# Design review: a nanobody against a Tox-URI2 domain-containing protein

The surface covered by this binder has three parts. A helix offers a greasy face edged with charged and polar side chains, a short strand lies beside it, and the target's C-terminal tail, rich in positive charge, runs along the rim. The target is the Tox-URI2 domain-containing protein from Saprospirales, and the sequence shown may be only one of its domains. The binder is a nanobody, numbered here sequentially along the chain rather than by an antibody scheme.

Target sequence: MKDHGNSNRNKKPHHLYEIRDSLDDDVFKYGISHGPVDKDGYSNRMRIQVDFLNLGVKWLRFFGRIILFDIPGRKEAKRIEREHIRKHREAHGHNPRGNIKD

Starting nanobody: QVQLVESGGGSVQAGGSLRLSCAASGSTFRIYVMGWFRQAPGKEREGVAALFTDDRDTYYANSVKGRFTVSLDNAKNTVYLQMNSLKPEDTALYYCAALSRSTGNVGFSSPGAYWGQGTQVTVSA

In the starting model, the nanobody's CDR3 and framework pack around the target's F52 and L55, with V106 reaching W59 and L60. CDR2 supplies acid: D54 and D55 both pair with the target's R45, and D57 pairs with its K29. Y59 packs on the target's F28, L53 and G98.

Everything below, structures and binding effects alike, was inferred by computation and not observed in an experiment; whether any of these designs really binds is unknown. Each round was compared with the incumbent, the best design so far.

## 1. D to Y at position 54

In the variant with D to Y at position 54, recognition of the target was predicted to be poorer than in the incumbent, which stayed in place. D54, in CDR2, had formed a salt bridge with the target's R45. The model gave no dependable placement for Y54, so its new contacts cannot be read. The likely reason is the lost negative charge, since tyrosine cannot replace a salt bridge to arginine.

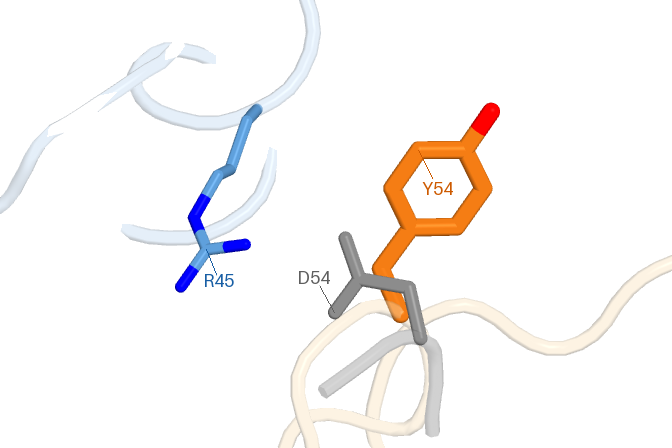
D to Y at position 54, with the old side chain in gray, the new one in orange and the target's R45 in blue, the variant laid onto the earlier design's pose. The close-ups each come from a single predicted structure, whose polar contacts are dashed; some don't hold up in repeat predictions, and the text doesn't count them.

## 2. F to Y at position 52 and D to L at position 57

Computed for F to Y at position 52 together with D to L at position 57: weaker binding to the target. The incumbent was kept. Both residues sit in CDR2, where F52 packed on the target's Q49 and D57 formed a salt bridge with its K29. Neither replacement was placed reliably. Leucine cannot pair with a lysine, which probably hurt, but the two mutations came together and their shares cannot be separated.

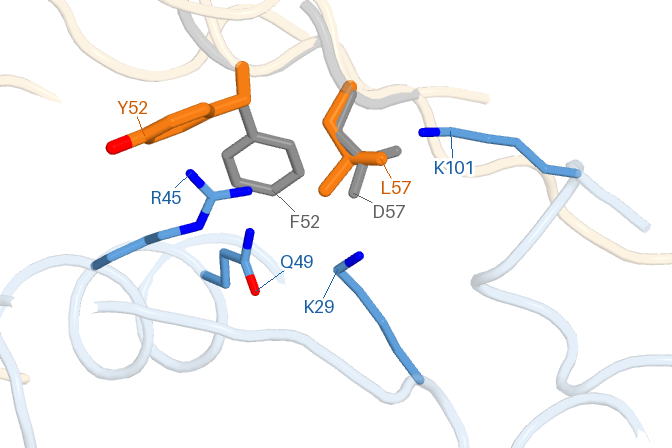
F to Y at position 52 and D to L at position 57 near the target's K29, R45, Q49 and K101, the variant laid onto the earlier design's pose.

## 3. D to S at position 55

The variant with D to S at position 55 was predicted to bind the target worse, and the incumbent carried on. D55, next to D54 in CDR2, both packed against the target's R45 and formed a salt bridge with it. No trustworthy position emerged for S55. Serine is polar but uncharged, so the loss of attraction to R45 is the plausible cause.

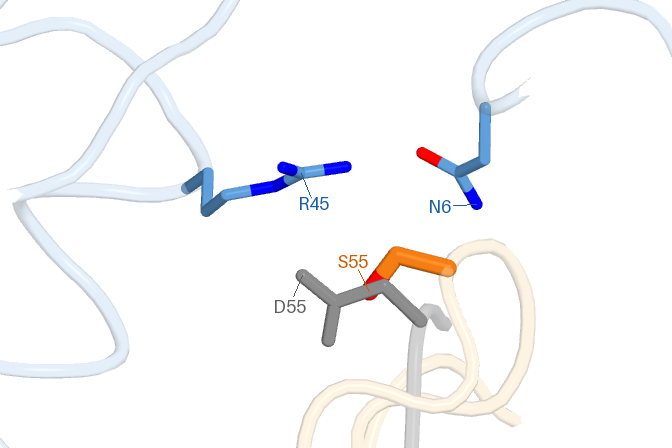
D to S at position 55, shown with the target's N6 and R45.

## 4. G to F at position 35

What G to F at position 35 was expected to do to binding was weaken it, so the incumbent did not change. G35 lies in CDR1 and only grazed the target's F52. Phenylalanine might look suited to a greasy neighbor, yet the model could not place it with confidence. Its bulk, where there had been no side chain, is the likeliest problem.

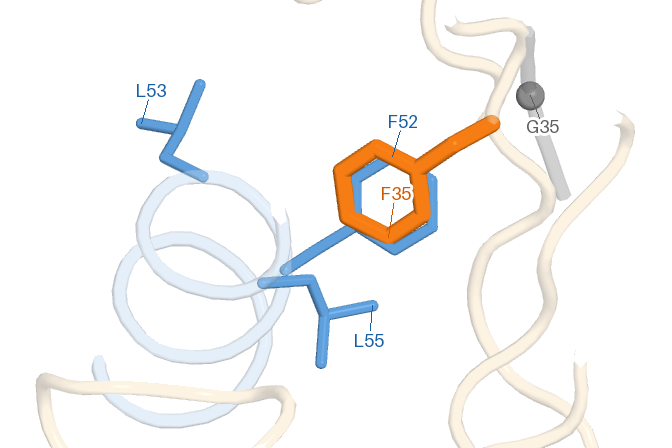
G to F at position 35 beside the target's F52, L53 and L55, the variant laid onto the earlier design's pose.

## 5. G to R at position 104

In the variant with G to R at position 104, modelled recognition of the target was about equal to that of the incumbent, which was retained. G104, in CDR3, had used its backbone to hydrogen-bond to the target's D51. R104 instead packed on the target's Y42, but its positive charge came close to that of the target's R47. The new packing may have been offset by that repulsion and the lost hydrogen bond.

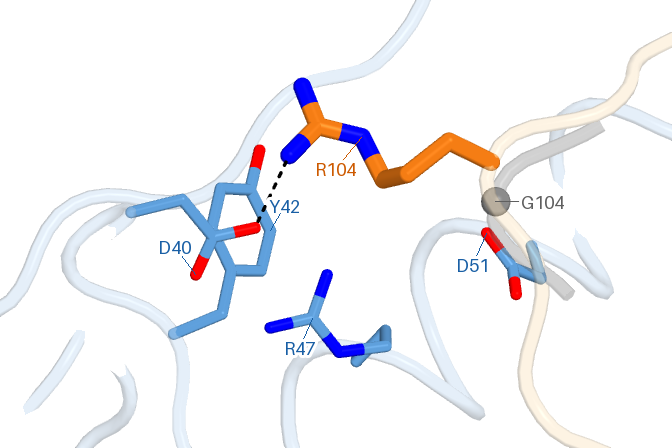
G to R at position 104, with the target's D40, Y42, R47 and D51.

## 6. R to D at position 56 and T to K at position 58

Computed for R to D at position 56 together with T to K at position 58: far tighter binding to the target. This pair became the new incumbent.

Both positions are in CDR2, facing the target's tail. R56 had made no steady contact, and D56 came only marginally near the target's I100 and K101. T58 had merely skimmed G98 and I100, whereas K58 packed on I100 and D102, paired backbone to backbone with I100 and formed a salt bridge with D102. That new charge pairing is a reasonable explanation, though this round alone cannot divide the credit.

The binder also settled into a shifted pose. D55 gave up its salt bridge with the target's R45 and now paired with K29, while D54 packed on R45. D57 now reached K29, N99 and K101, and F52 packed on K29 as well as Q49. Y59 lost its contacts with L53 and G98.

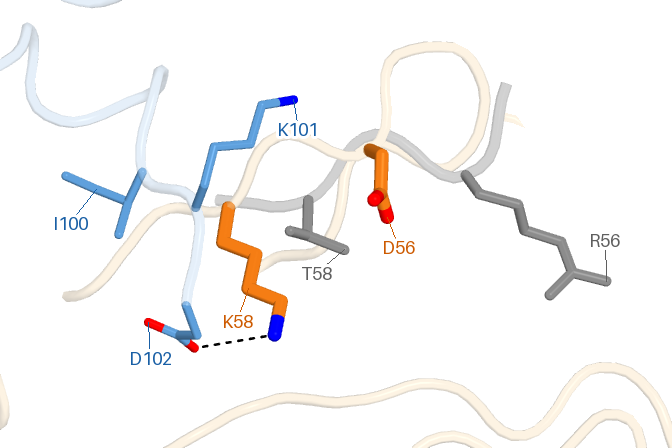
R to D at position 56 and T to K at position 58, with the target's I100, K101 and D102.

## 7. F to Y at position 52

The variant with F to Y at position 52 was predicted to bind the target much worse, so the incumbent held. In it, the binder's F52 packed on the target's K29 and Q49; Y52 kept Q49 but lost K29. Nearby, D55 swapped its salt bridge with K29 for one with the target's R45, and D54 no longer packed on R45. The two rings differ only by a hydroxyl, so the added polarity may be poorly tolerated here.

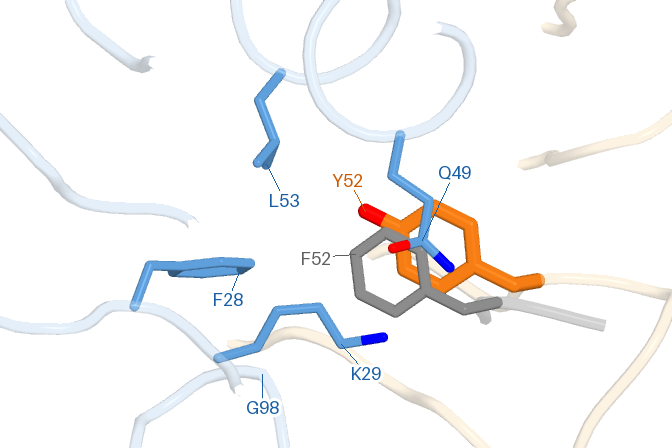
F to Y at position 52, with the target's F28, K29, Q49, L53 and G98.

## 8. G to D at position 35

What G to D at position 35 was computed to do to binding was weaken it severely. The incumbent remained. G35 was still only brushing the target's F52, and D35 received no reliable placement. Phenylalanine had also been unfavorable at this CDR1 position. One greasy and one charged, the two replacements share only their greater size, which suggests that there is little room for a side chain.

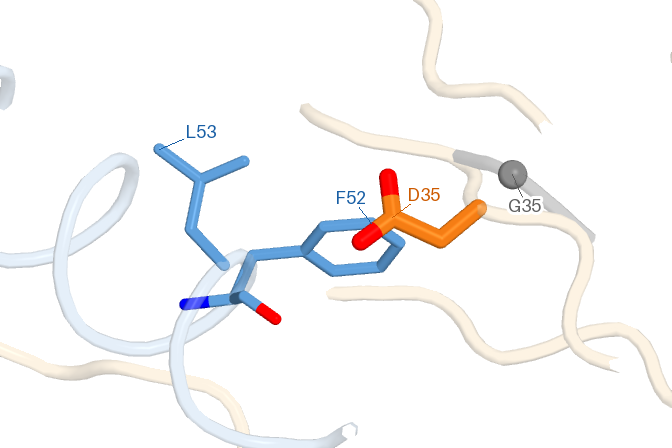
G to D at position 35 near the target's F52 and L53, the variant laid onto the earlier design's pose.

## 9. V to L at position 33 and D to W at position 57

In the variant with V to L at position 33 and D to W at position 57, recognition of the target was predicted to be far poorer than in the incumbent, which was kept. V33, in CDR1, packed on the target's Q49 and F52. D57 formed salt bridges with the target's K29 and K101 and a hydrogen bond with N99, despite lying near the like-charged E81. Neither new side chain was confidently placed. Tryptophan cannot supply the missing charge, but the effect of L33 is not isolated.

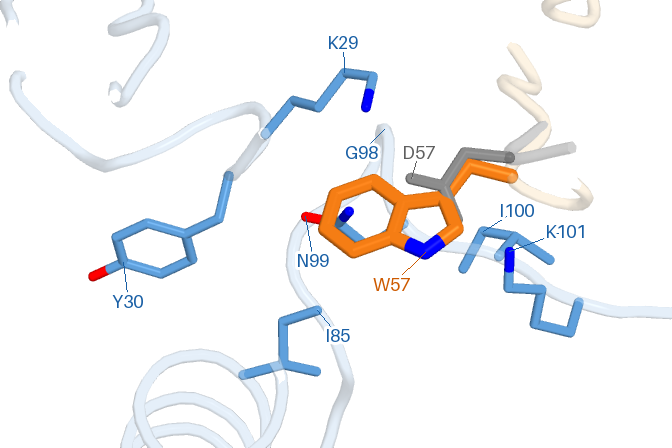
D to W at position 57 near the target's K29, Y30, I85, G98, N99, I100 and K101, the variant laid onto the earlier design's pose.

## 10. D to V at position 55

Computed for D to V at position 55: much weaker binding to the target. The incumbent was unchanged. D55 had been a hub, with a salt bridge to the target's K29, a hydrogen bond to Q49 and a backbone hydrogen bond to K101. V55 only packed on the target's R45. The pose moved, and packing by V33 on Q49 and by F52 on K29 disappeared. Loss of the negative charge is the simplest explanation, as with serine here earlier.

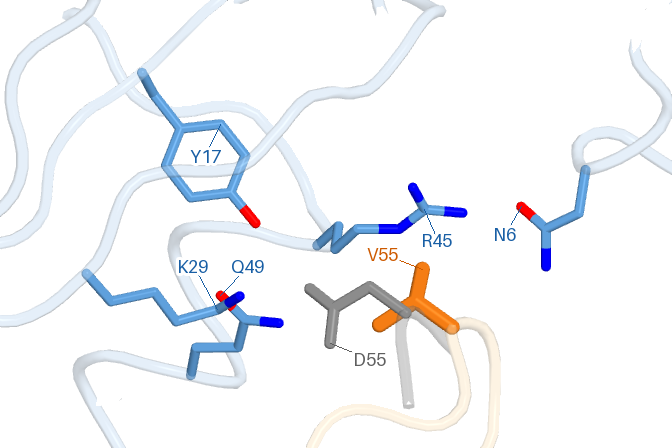
D to V at position 55, with the target's N6, Y17, K29, R45 and Q49.

## 11. D to G at position 57

The variant with D to G at position 57 was predicted to bind the target worse, leaving the incumbent in place. This mutation tested position 57 alone. The salt bridges with the target's K29 and K101 and the hydrogen bond with N99 all went, and G57 came only loosely near G98 and I100. Relief from the like-charged E81 did not compensate, nor did new packing by the binder's F52 on G98 and F108 on K58. The aspartate's charge therefore seems useful here.

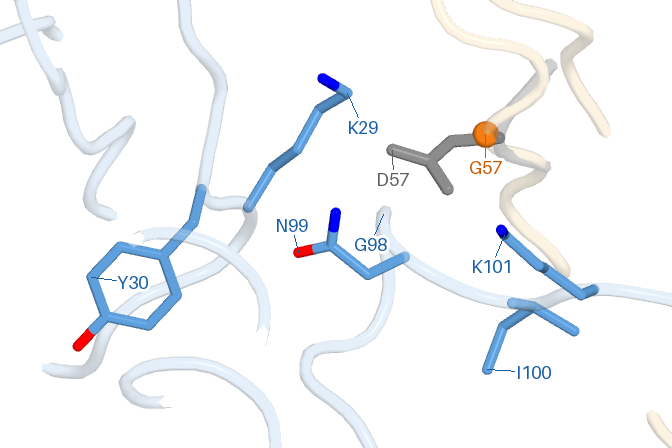
D to G at position 57, with the target's K29, Y30, G98, N99, I100 and K101.

## 12. F to L at position 52 and L to I at position 99

What F to L at position 52 and L to I at position 99 were expected to do together was weaken binding, and the incumbent stood. L52 kept the target's Q49 but exchanged K29 for R45. In CDR3, I99 kept the packing of L99 on the target's I48, D51 and F52 and added L55. Loss of the aromatic ring at position 52 may have mattered, since the contacts at 99 looked no poorer, but the round does not separate the two.

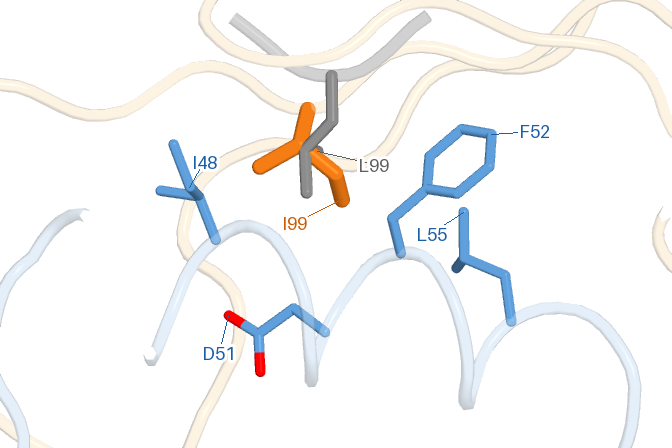
L to I at position 99, with the target's I48, D51, F52 and L55.

## 13. Y to N at position 59

In the variant with Y to N at position 59, recognition of the target was modelled as far poorer than in the incumbent, which stayed. Y59, at the end of CDR2, packed on the target's F28 and R97. N59 touched the target's F52 instead, and the whole pose shifted. F52 of the binder lost K29, and D54 lost R45. A small polar side chain probably cannot replace the broad packing of an aromatic ring.

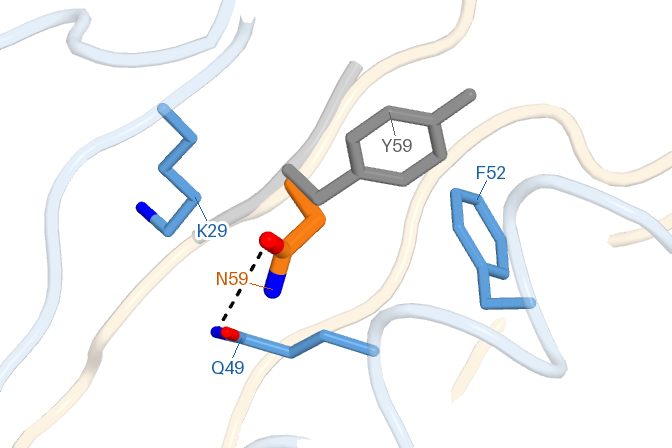
Y to N at position 59, with the target's K29, Q49 and F52, the old binder laid onto the new pose.

## 14. A to Y at position 50 and F to K at position 52

Computed for A to Y at position 50 together with F to K at position 52: far weaker binding to the target. The incumbent was retained. A50 packed on the target's F52, while the binder's F52 packed on K29 and Q49. Neither replacement had a dependable position. A lysine at 52 would bring positive charge toward the target's K29, a likely penalty, although the added bulk at 50 could also be to blame.

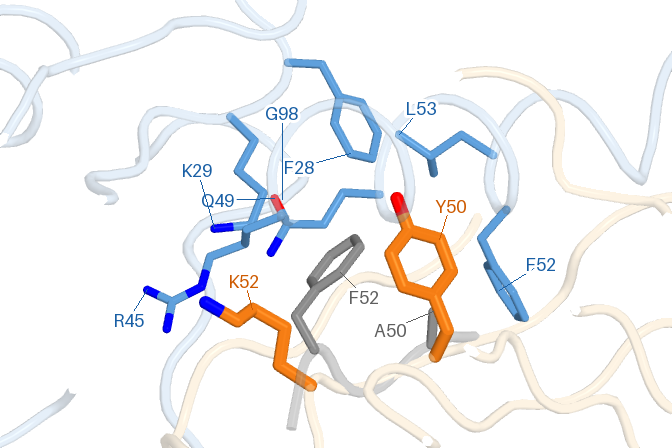
A to Y at position 50 and F to K at position 52 near the target's F28, K29, R45, Q49, F52, L53 and G98, the variant laid onto the earlier design's pose.

## 15. L to M at position 99

The variant with L to M at position 99 was predicted to bind the target better, and it became the new incumbent. L99 had packed on the target's I48, D51 and F52. M99 kept D51 and F52, dropped I48 and gained L55. Methionine's longer, unbranched greasy chain may suit this patch, but one contact exchanged for another does not fully explain the gain.

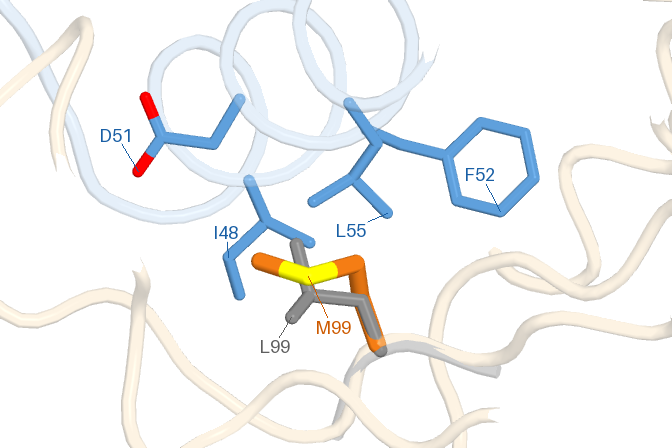
L to M at position 99, with the target's I48, D51, F52 and L55.

## 16. D to Y at position 55

What D to Y at position 55 was computed to do to binding was weaken it greatly, so the incumbent carried on. D55's salt bridge with the target's K29 and its hydrogen bonds to Q49 and K101 gave way to packing on R45. The pose shifted, and D57 lost N99 and K101 while gaining a salt bridge with R45. As with serine and valine, the missing negative charge is the likely cause.

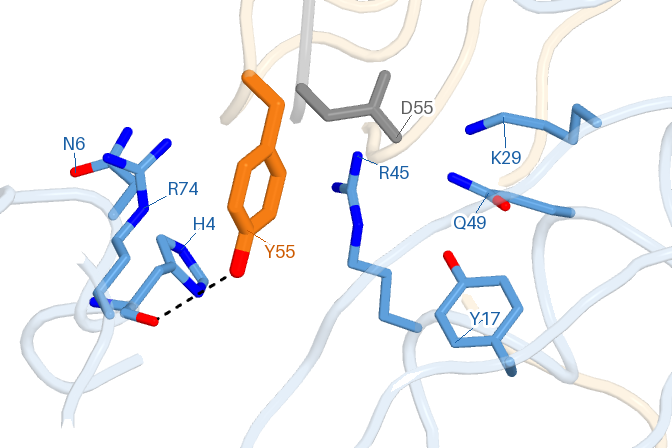
D to Y at position 55, with the target's H4, N6, Y17, K29, R45, Q49 and R74.

## 17. D to I at position 56

In the variant with D to I at position 56, predicted recognition of the target was about equal to that of the incumbent, which was kept. D56 had made only marginal contact with the target's I100 and K101. I56 formed a hydrogen bond to K101 through its own backbone. So different a side chain changed little, which suggests that side-chain chemistry matters little here.

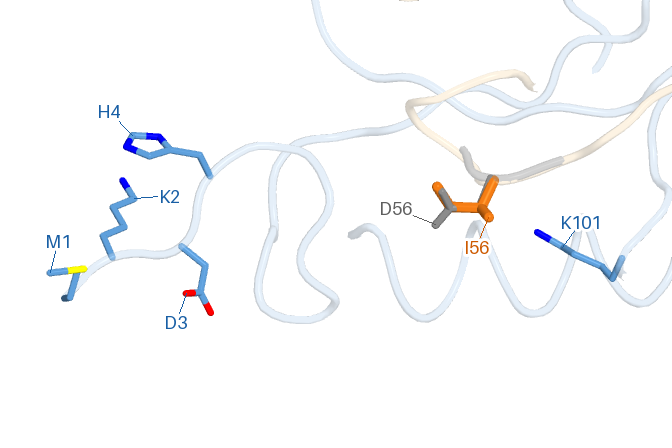
D to I at position 56, with the target's M1, K2, D3, H4 and K101.

## 18. V to A at position 33

Computed for V to A at position 33: tighter binding to the target. This variant became the new incumbent. A33 kept V33's packing on the target's F52 but lost Q49. Meanwhile the binder's own F52 gained packing on the target's F52 and L53. The smaller side chain may have made room for that phenylalanine.

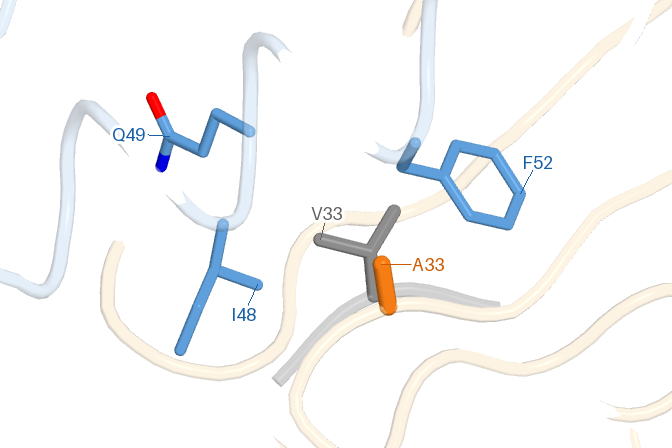
V to A at position 33, with the target's I48, Q49 and F52.

## 19. K to D at position 58

The variant with K to D at position 58 was predicted to bind the target far worse, and the incumbent was kept. K58 had packed on the target's I100 and D102, with a salt bridge to D102 and backbone pairing with I100. D58 came only faintly near R97, G98 and I100. D55 and D57 also lost their contacts with K101. Aspartate cannot attract D102, and the reversed charge is the probable reason.

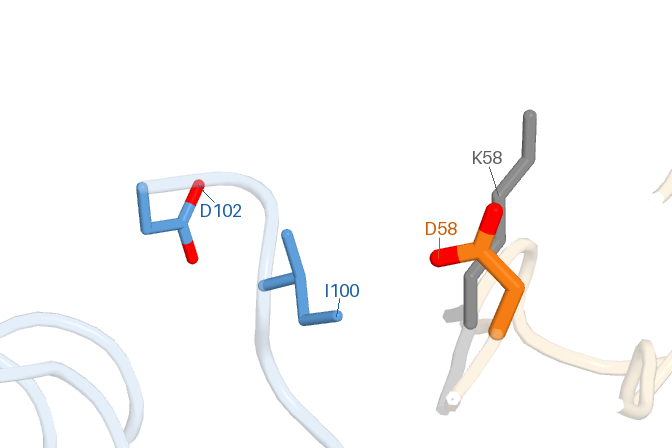
K to D at position 58, with the target's I100 and D102.

## The design that came out ahead

The best design overall was the one from round 18. It carries V33A, R56D, T58K and L99M, and was predicted to bind far better than the starting nanobody.

Final nanobody: QVQLVESGGGSVQAGGSLRLSCAASGSTFRIYAMGWFRQAPGKEREGVAALFTDDDDKYYANSVKGRFTVSLDNAKNTVYLQMNSLKPEDTALYYCAAMSRSTGNVGFSSPGAYWGQGTQVTVSA

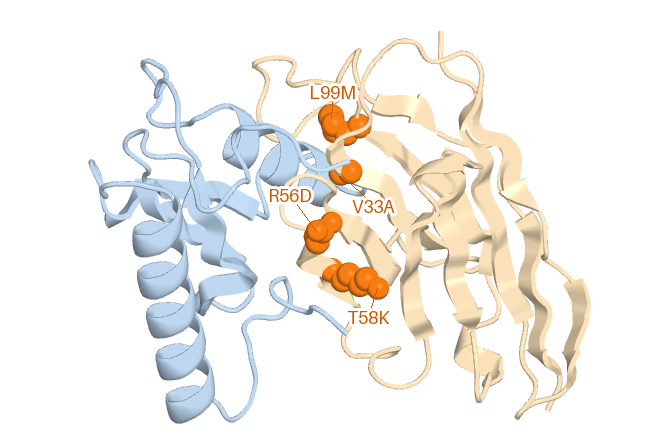
The whole final complex, with the target in pale blue, the binder in pale orange and the side chains that differ from the start as orange spheres.

## What this target wants from a binder

The predictions favor a CDR2 that answers the target's positive charge with acid. Aspartate looked best at 55, where serine, valine and tyrosine were all unfavorable, and at 57, where glycine alone was enough to weaken predicted binding. Aspartate is also favored at 54, on the evidence of one replacement in the starting design. At 58 the need is reversed: lysine suits the target's D102, and aspartate does not.

The greasy center favors phenylalanine at 52. Tyrosine alone was much worse, while leucine and lysine were tested only alongside other mutations. An aromatic side chain is favored at 59, a small alanine at 33 and methionine at 99. In the final model, M99 packs on the target's I48, D51, F52 and L55.

The main things to avoid are any side chain at 35, loss of acid at 55 or 57, and negative charge at 58. Bulk at 50 is suspect but unproven, because it was tried only with a change at 52. Positions 56 and 104 appear more tolerant, which makes them reasonable places to vary for other purposes.